Mutating a nanobody against an Austropuccinia psidii gag domain protein

The target was the retrotransposon gag domain-containing protein from Austropuccinia psidii MF-1.

Target sequence: MSYSEKEALKQLPEASNWPKFSGSGEYDHMELIDYIDGLFIDVPSIPDYWITARLNTAFKGHASIWFTERKKFHGRRNWPWWKIQIFQKYSNGTWIYQKTMSFENAKYSVEKDP

Starting nanobody, numbered sequentially: QVKLEESGGGLVQAGGSLRLSCAASGSSISDYYMGWFRQAPGKEREFVADISPSGGITYYADSVKGRFTIYRDNYKNTVYLQMNSLKPEDTAVYYCNALSRYGLEDYWGQGTQVTVSS

This is the structural model for those sequences.
Amino acid sequence: MSYSEKEALKQLPEASNWPKFSGSGEYDHMELIDYIDGLFIDVPSIPDYWITARLNTAFKGHASIWFTERKKFHGRRNWPWWKIQIFQKYSNGTWIYQKTMSFENAKYSVEKDP
Amino acid sequence: QVKLEESGGGLVQAGGSLRLSCAASGSSISDYYMGWFRQAPGKEREFVADISPSGGITYYADSVKGRFTIYRDNYKNTVYLQMNSLKPEDTAVYYCNALSRYGLEDYWGQGTQVTVSS
């Protein structure tokens, strides 16, 4: 493999262009997780710390405040750790209920083969 | 499984220096993020510094930046914290932490006491 770290970084979207997660709205925390996971899938040679160093740019609004405070108390950690933190913070009862309702609605809209 | 043992704590006057060591056994730390945390009496444990597996990237809490230096020697399976210009506010039990590079394995030492007298 002939990629330098500089060449690997060129394959990534610039961090300024990453979708921003606010903690509310249509772009949810699972979509954020999938986006960052996708960067590692597309460019497997990325060192984890390159992503966590830029991770702040994936947040805005109240989620950015939460992220900054969490990092202040826990340090940079790694991406697997942050996935758990994000999931635990934002997979609340309201989100679980809405996801459950979407699943039940999709189940009832599909006709079974007789 | 990583076992961590801190050493180098003690009593020091304000303005003094100490070097903490964290010797690891059971597994190589070469694939681990290594870190130092501290806990003062009656307070929550707080982050002090961390260092990437290769040693190339470090990060410090604002309260210690410029005074403390984290570094590692993967050959000796050891991580260090050089603490300079110590203040009474640095008094705490200091804990070494190992976090796996690829997962959620998270190991802690027993701690070493640092006491800074005025």
């Amino acid at each position: 493999m002939s990629y330098s770290e500089k060449e690997a970084l060129k394959q990534l979207p610039e961090a300024s262009n990453w979708p921003k997660f606010s903690g509310s709205g249509e772009y949810d925390h699972m979509e954020l997780i999938d986006y960052i996971d996708g960067l590692f899938i597309d460019v497997p040679s990325i060192p984890d710390y390159w992503i966590t160093a830029r991770l702040n740019t994936a947040f805005k609004g109240h989620a950015s405040i939460w992220f900054t405070e969490r990092k202040k108390f826990h340090g940079r950690r790694n991406w697997p750790w942050w996935k758990i933190q994000i999931f635990q913070k934002y997979s609340n009862g309201t989100w679980i209920y809405q996801k459950t309702m979407s699943f039940e609605n999709a189940k009832y809209s599909v006709e079974k083969d007789p | 499984q990583v076992k961590l043992e801190e050493s180098g704590g003690g009593l020091v006057q304000a303005g003094g220096s100490l070097r903490l060591s964290c010797a690891a056994s059971g597994s190589s730390i070469s694939d681990y993020y290594m870190g130092w945390f501290r806990q003062a009496p009656g307070k929550e444990r707080e982050f002090v510094a961390d260092i990437s597996p290769s040693g190339g990237i470090t990060y410090y809490a604002d309260s210690v930046k410029g005074r403390f230096t984290i570094y590692r020697d993967n050959y000796k399976n050891t991580v260090y914290l050089q603490m300079n210009s110590l203040k009474p506010e640095d008094t705490a039990v200091y804990y070494c932490n190992a976090l796996s590079r690829y997962g959620l394995e998270d190991y802690w030492g027993q701690g070493t006491q640092v006491t800074v007298s005025s």

All structures and binding outcomes here came from computation, not measurement.

Round 1 tried Tyr33→Asn/Asp50→Ala, which the model said greatly weakened the interface. In CDR1, Tyr33 had rested against the target's Asp48 and Asn78. In CDR2, Asp50 had held the target's loop residue Arg76 through a salt bridge and a backbone hydrogen bond. The variant had no reliable pose, and neither mutation could be blamed alone. The starting design remained the template, meaning the best design so far.

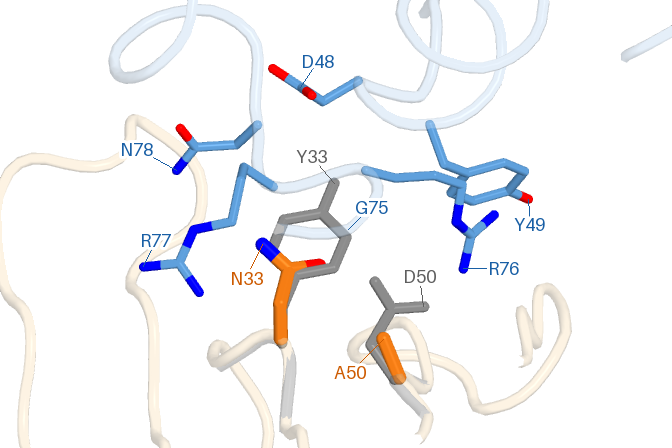
Tyr33→Asn/Asp50→Ala overlaid on the earlier pose near target Asp48, Arg76 and Asn78, with old side chains gray, new ones orange and target residues blue. Throughout, dashed lines are the polar contacts of just the one model drawn; the description keeps to bonds found in a majority of the models.

In round 2, Tyr33→Arg was predicted to reduce affinity sharply, again with no dependable pose. Although the target's Asp48 offered a possible partner, the new positive charge may have been repelled by its Arg76 and Arg77.

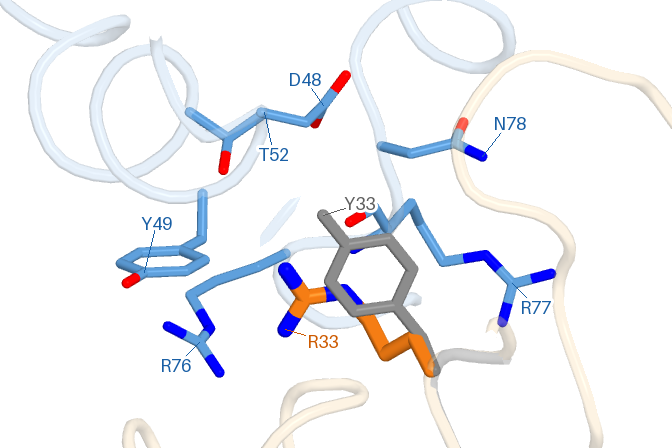
Tyr33→Arg overlaid on the earlier pose near target Asp48, Arg76 and Arg77.

Round 3 paired Tyr59→Trp/Asn97→Gly, and the computed consequence for complex formation was a large loss. CDR2's Tyr59 had lain against the target's Lys71, Gly75 and Arg76, while CDR3's Asn97 had hydrogen-bonded to its Arg77. Tryptophan added bulk and glycine removed the bonding side chain, but their effects could not be separated, and no trustworthy pose emerged.

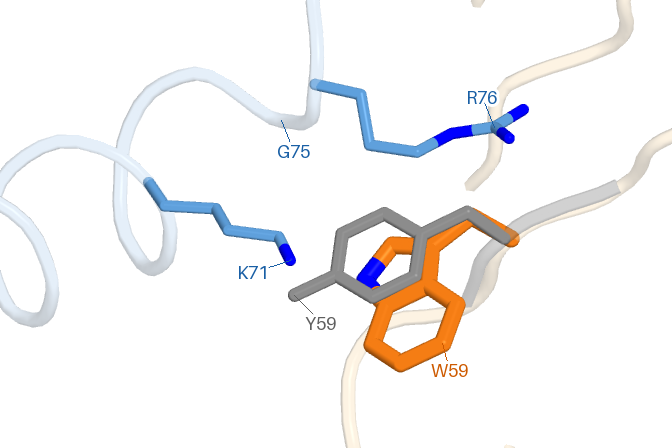
Tyr59→Trp overlaid on the earlier pose beside target Lys71, Gly75 and Arg76.

For round 4, the model said Leu104→Tyr left the interface about as strong as before. This CDR3 leucine had touched the target's helical Pro80, Trp81 and Ile84, and tyrosine kept only Ile84. The binder's Leu99 picked up target Trp81, perhaps compensating, while its Ile57 and Tyr59 each lost a contact. The template was unchanged.

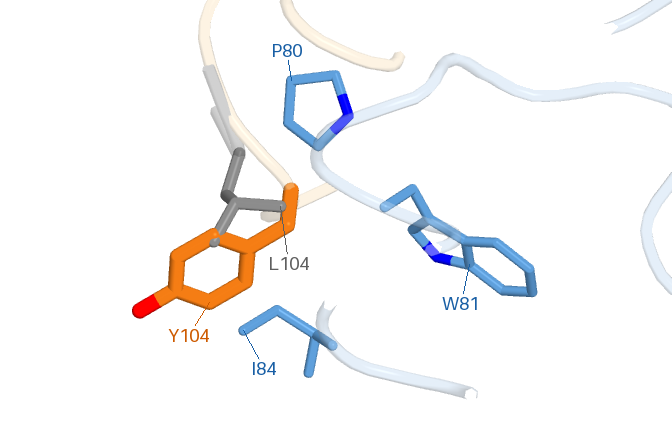
Leu104→Tyr beside target Pro80, Trp81 and Ile84.

In round 5, Asp50→Gln was predicted to bind far more weakly than the template, and the complex could not be placed with confidence. Glutamine can hydrogen-bond, but it is longer and neutral, so the salt bridge to target Arg76 was probably the critical loss.

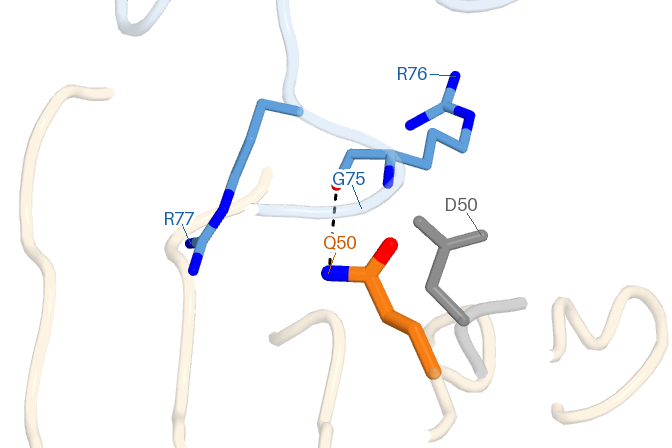
Asp50→Gln near target Gly75, Arg76 and Arg77.

Round 6 brought Asp106→Ile and a large predicted loss in complex formation. CDR3's Asp106 had formed a salt bridge with the target's Arg77, which a hydrocarbon side chain cannot do. The lack of a credible pose suggested that this arginine also needed an acidic partner.

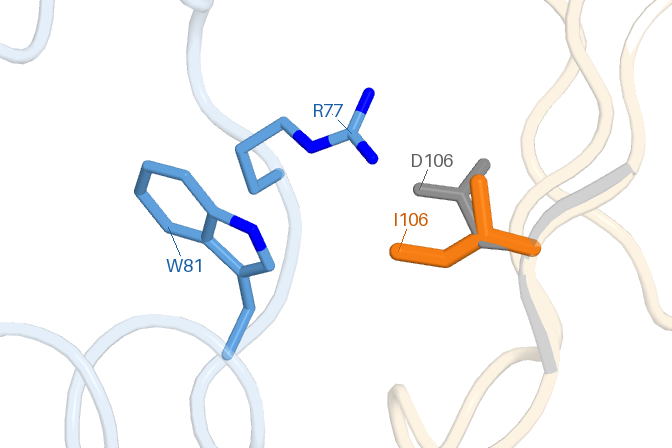
Asp106→Ile overlaid on the earlier pose near target Arg77 and Trp81.

In round 7, the model said Tyr33→Asp/Asp106→Glu strengthened the interface. Asp33 traded the tyrosine's packing for a salt bridge to target Arg76, and Glu106 kept the bridge to target Arg77. The binder's Asp50 also packed against Arg76, though its Ile57 lost a backbone hydrogen bond there. A second acid around Arg76 was a plausible explanation, but neither mutation was tested alone. Both entered the template.

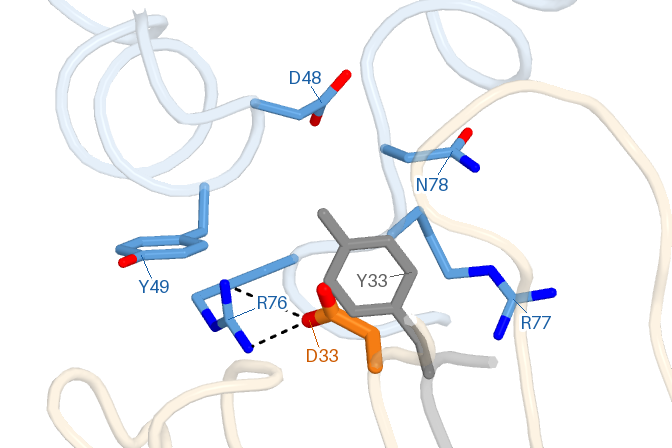
Tyr33→Asp near target Asp48, Arg76 and Asn78.

Round 8's Tyr102→Asp was predicted to enhance affinity over that template. Both side chains only grazed the target's Pro80, so direct contact did not explain the gain. Elsewhere in CDR3, a backbone hydrogen bond to target Asn78 passed from Gly103 to Arg101, Leu99 exchanged that asparagine for target Trp81, and Leu104 left Pro80. The loop may have settled more favorably, and Asp102 was kept.

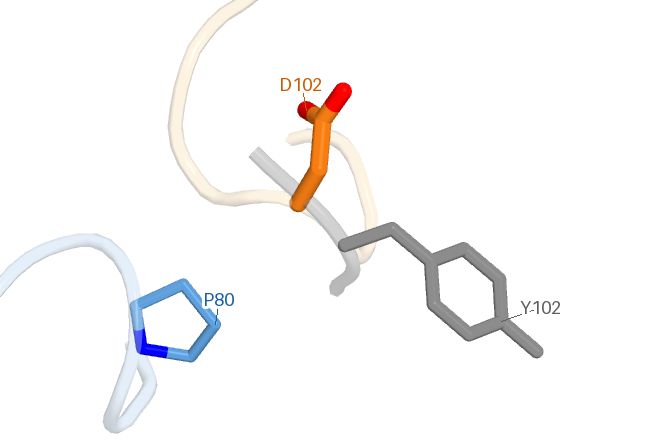
Tyr102→Asp near target Pro80, with the old binder overlaid on the new pose.

Round 9 tested Glu106→Trp, and the computed result was a large loss. The new ring packed against the target's Trp81 but gave up the salt bridge to its Arg77. As with isoleucine, nonpolar bulk apparently could not replace the charge.

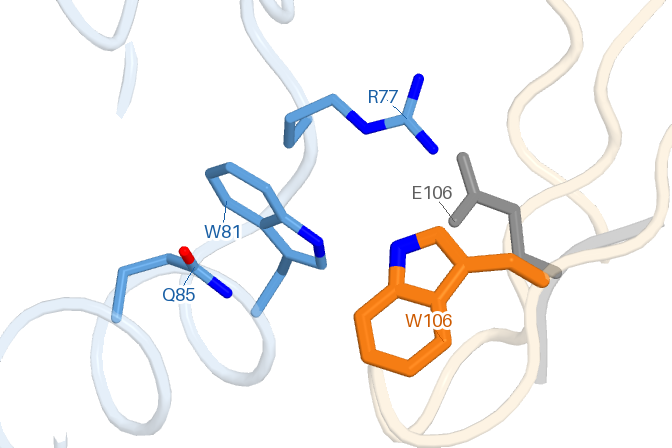
Glu106→Trp among target Arg77, Trp81 and Gln85.

In round 10, the model said Leu99→Asn weakened the interface severely. The CDR3 leucine had nestled against target Arg77 and Trp81, whereas asparagine only brushed them, and the binder's Asn97 lost its hydrogen bond to Arg77. With size so similar, hydrophobic character seemed to be the missing property.

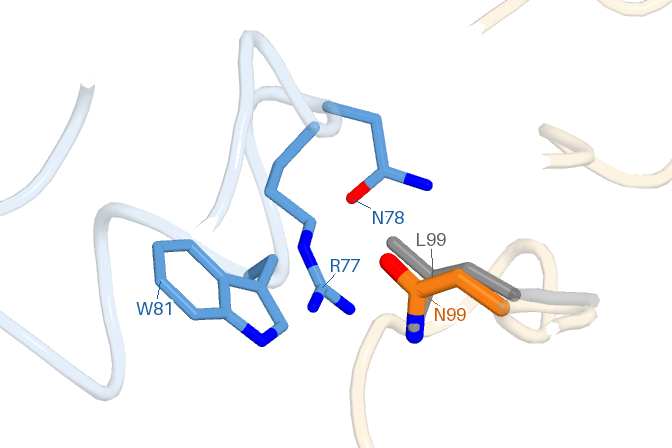
Leu99→Asn beside target Arg77, Asn78 and Trp81.

Leu99→Ala, in round 11, was predicted to cut affinity steeply and gave no reliable pose. Alanine is nonpolar but probably too short to reach across the target's Arg77 and Trp81, implying that size mattered too.

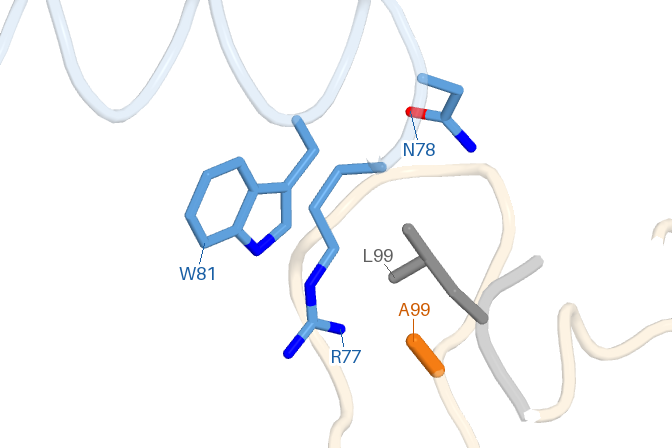
Leu99→Ala near target Arg77, Asn78 and Trp81.

Round 12 tried Asn97→Tyr, with a large loss as the modelled consequence. Tyrosine leaned on target Arg77 instead of hydrogen-bonding to it. The binder's Leu99 regained target Asn78, but its Arg101 lost the backbone bond there, and framework Phe47 came off target Phe73. A small polar side chain seemed to fit better than a ring.

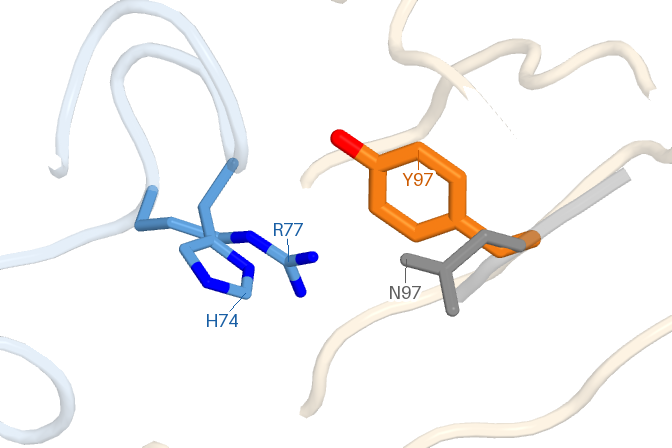
Asn97→Tyr near target His74 and Arg77.

For round 13, the model said Leu104→Met left binding essentially intact. By now the leucine made only faint contact with target Ile84, and methionine packed against it more fully without a clear benefit. Together with the tyrosine result, this suggested a tolerant position. Leucine stayed.

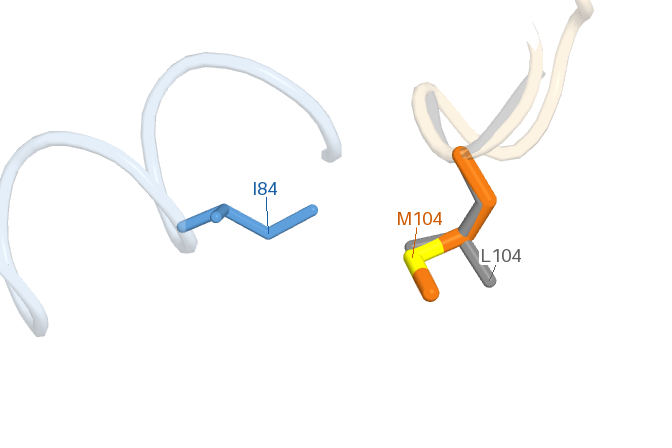
Leu104→Met beside target Ile84.

In round 14, Asp33→Gly/Ser52→Gly was predicted to bind much less well than the template. Gly33 lost the salt bridge to target Arg76, while CDR2 position 52 only skimmed that arginine before and after. The pose shifted, and the binder's Leu99 slipped off target Arg77. The missing acid was a likely cause, though added backbone flexibility at either site could have contributed.

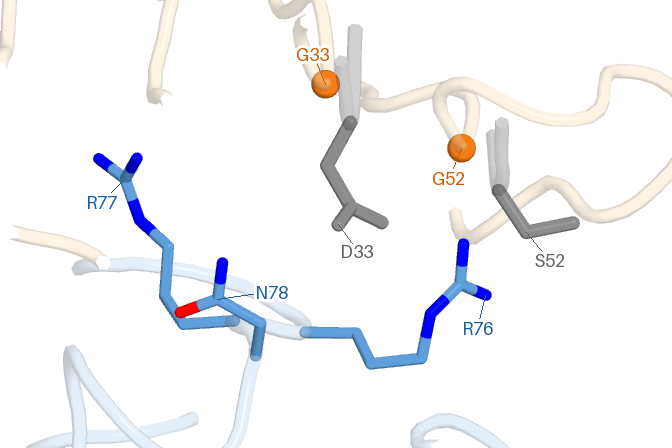
Asp33→Gly/Ser52→Gly near target Arg76, Arg77 and Asn78.

Round 15's Asp31→Ser made no real difference to predicted complex formation and was not kept. Neither side chain at this CDR1 position contacted the target consistently, which suggested that an acid needed a nearby partner to matter much. The binder's Arg101 lost its backbone bond to target Asn78 at no evident cost.

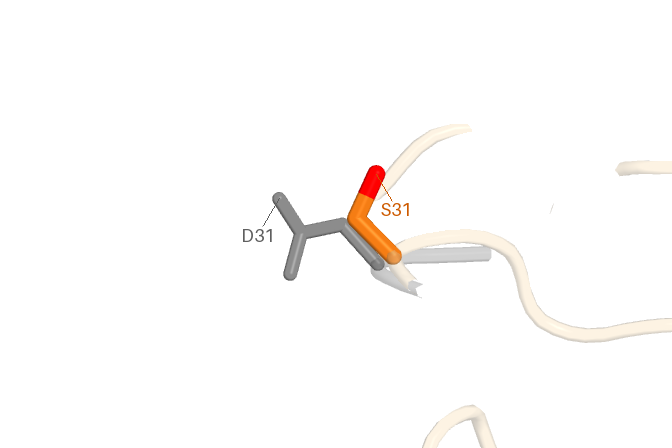
Asp31→Ser, with no target residue close enough to draw.

In round 16, the model said Ile57→Tyr strengthened the interface. The CDR2 isoleucine had packed against target Tyr49 and Arg76, and tyrosine kept both while reaching the helical Ala53. The binder's Ser52 also met Tyr49 and its Leu99 regained target Asn78, although Phe47 and Asp50 each shed a packing contact. The broader ring probably covered the helix surface better, and Tyr57 joined the template.

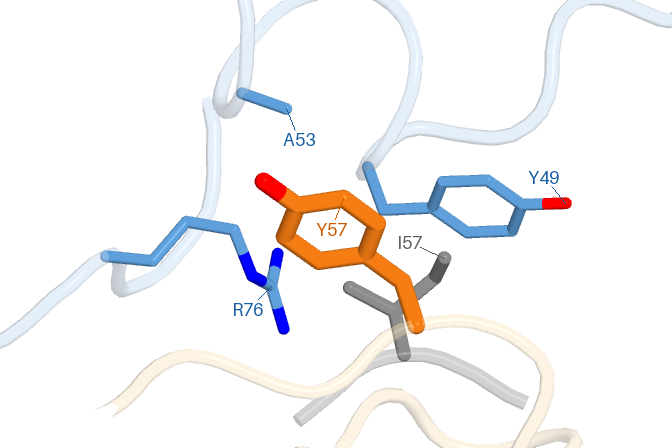
Ile57→Tyr against target Tyr49, Ala53 and Arg76.

Round 17's Leu99→Asp was predicted to reduce affinity heavily. Aspartate formed a salt bridge with target Arg77 but surrendered the leucine's packing against Arg77, Asn78 and Trp81. The binder's Asp33 also ended up near the like-charged target Asp48. As the asparagine and alanine variants had suggested, this position seemed to need hydrophobic bulk, even with an ion pair available.

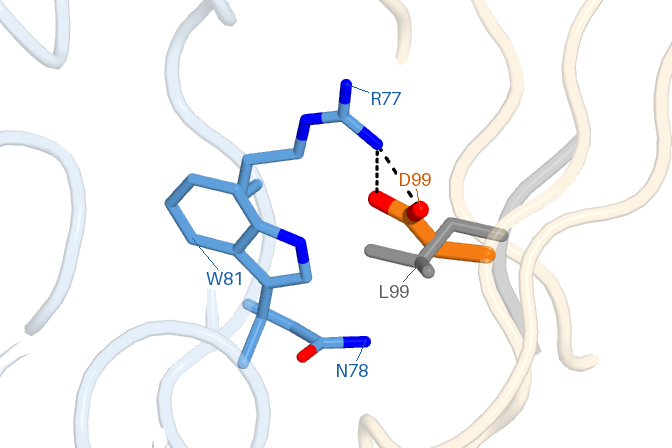
Leu99→Asp beside target Arg77, Asn78 and Trp81.

Round 18 tested Asp50→Val, and the computed effect on complex formation was a large loss. Valine made neither the salt bridge nor the hydrogen bond to target Arg76, and the binder's Asp33 lost its bridge too. Binder Ser52 and Tyr57 lost contacts with target Tyr49 and Ala53, respectively. New framework contacts, from Phe37 to target Arg77 and from Glu44 and Phe47 to target Phe73, did not compensate. Asp50 appeared to anchor its neighbors as well as itself.

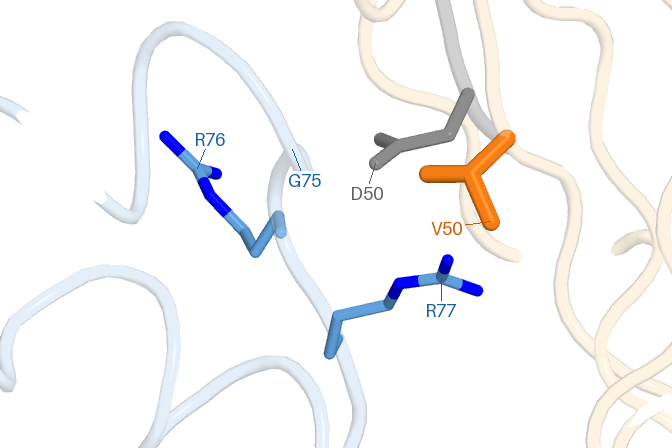
Asp50→Val near target Gly75, Arg76 and Arg77.

The best design was therefore the round 16 template, carrying Tyr33→Asp/Ile57→Tyr/Tyr102→Asp/Asp106→Glu. It had a confidently modelled interface and was predicted to bind far better than the start.

Final sequence: QVKLEESGGGLVQAGGSLRLSCAASGSSISDYDMGWFRQAPGKEREFVADISPSGGYTYYADSVKGRFTIYRDNYKNTVYLQMNSLKPEDTAVYYCNALSRDGLEEYWGQGTQVTVSS

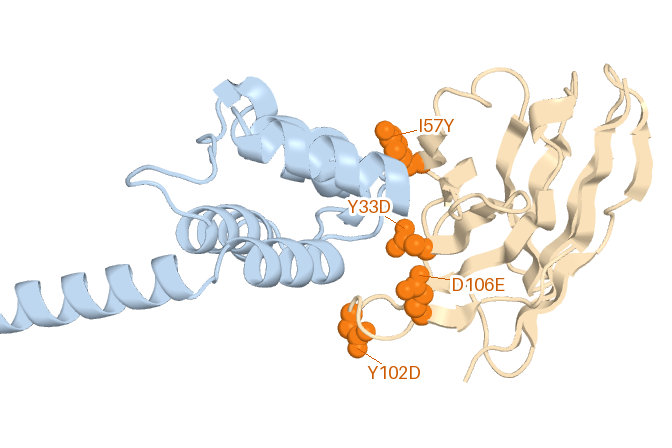
The final complex, with the target pale blue, the binder pale orange and the side chains that differ from the start as orange spheres.

Overall, the predictions favored a binder built around the target's Arg76 and Arg77 loop. Arg76 was best served by the binder's Asp50 and Asp33, and Arg77 by an acid at binder position 106 plus a hydrogen bond from Asn97. Hydrophobic Leu99 covered target Arg77, Asn78 and Trp81, with the backbone of binder Ser100 bonding to Asn78. Around that core, the model preferred tyrosine at binder position 57, against target Tyr49 and Ala53, and aspartate at 102, for less clear reasons. The binder's Tyr59, Phe37 and Phe47 supplied further packing along target Lys71 to Arg76, though none was mutated alone, while binder positions 31 and 104 tolerated the changes tried.

The predictions argued against removing the acids at binder positions 50 and 106, putting arginine at 33, placing a bulky ring at 97, or making 99 small, polar or charged.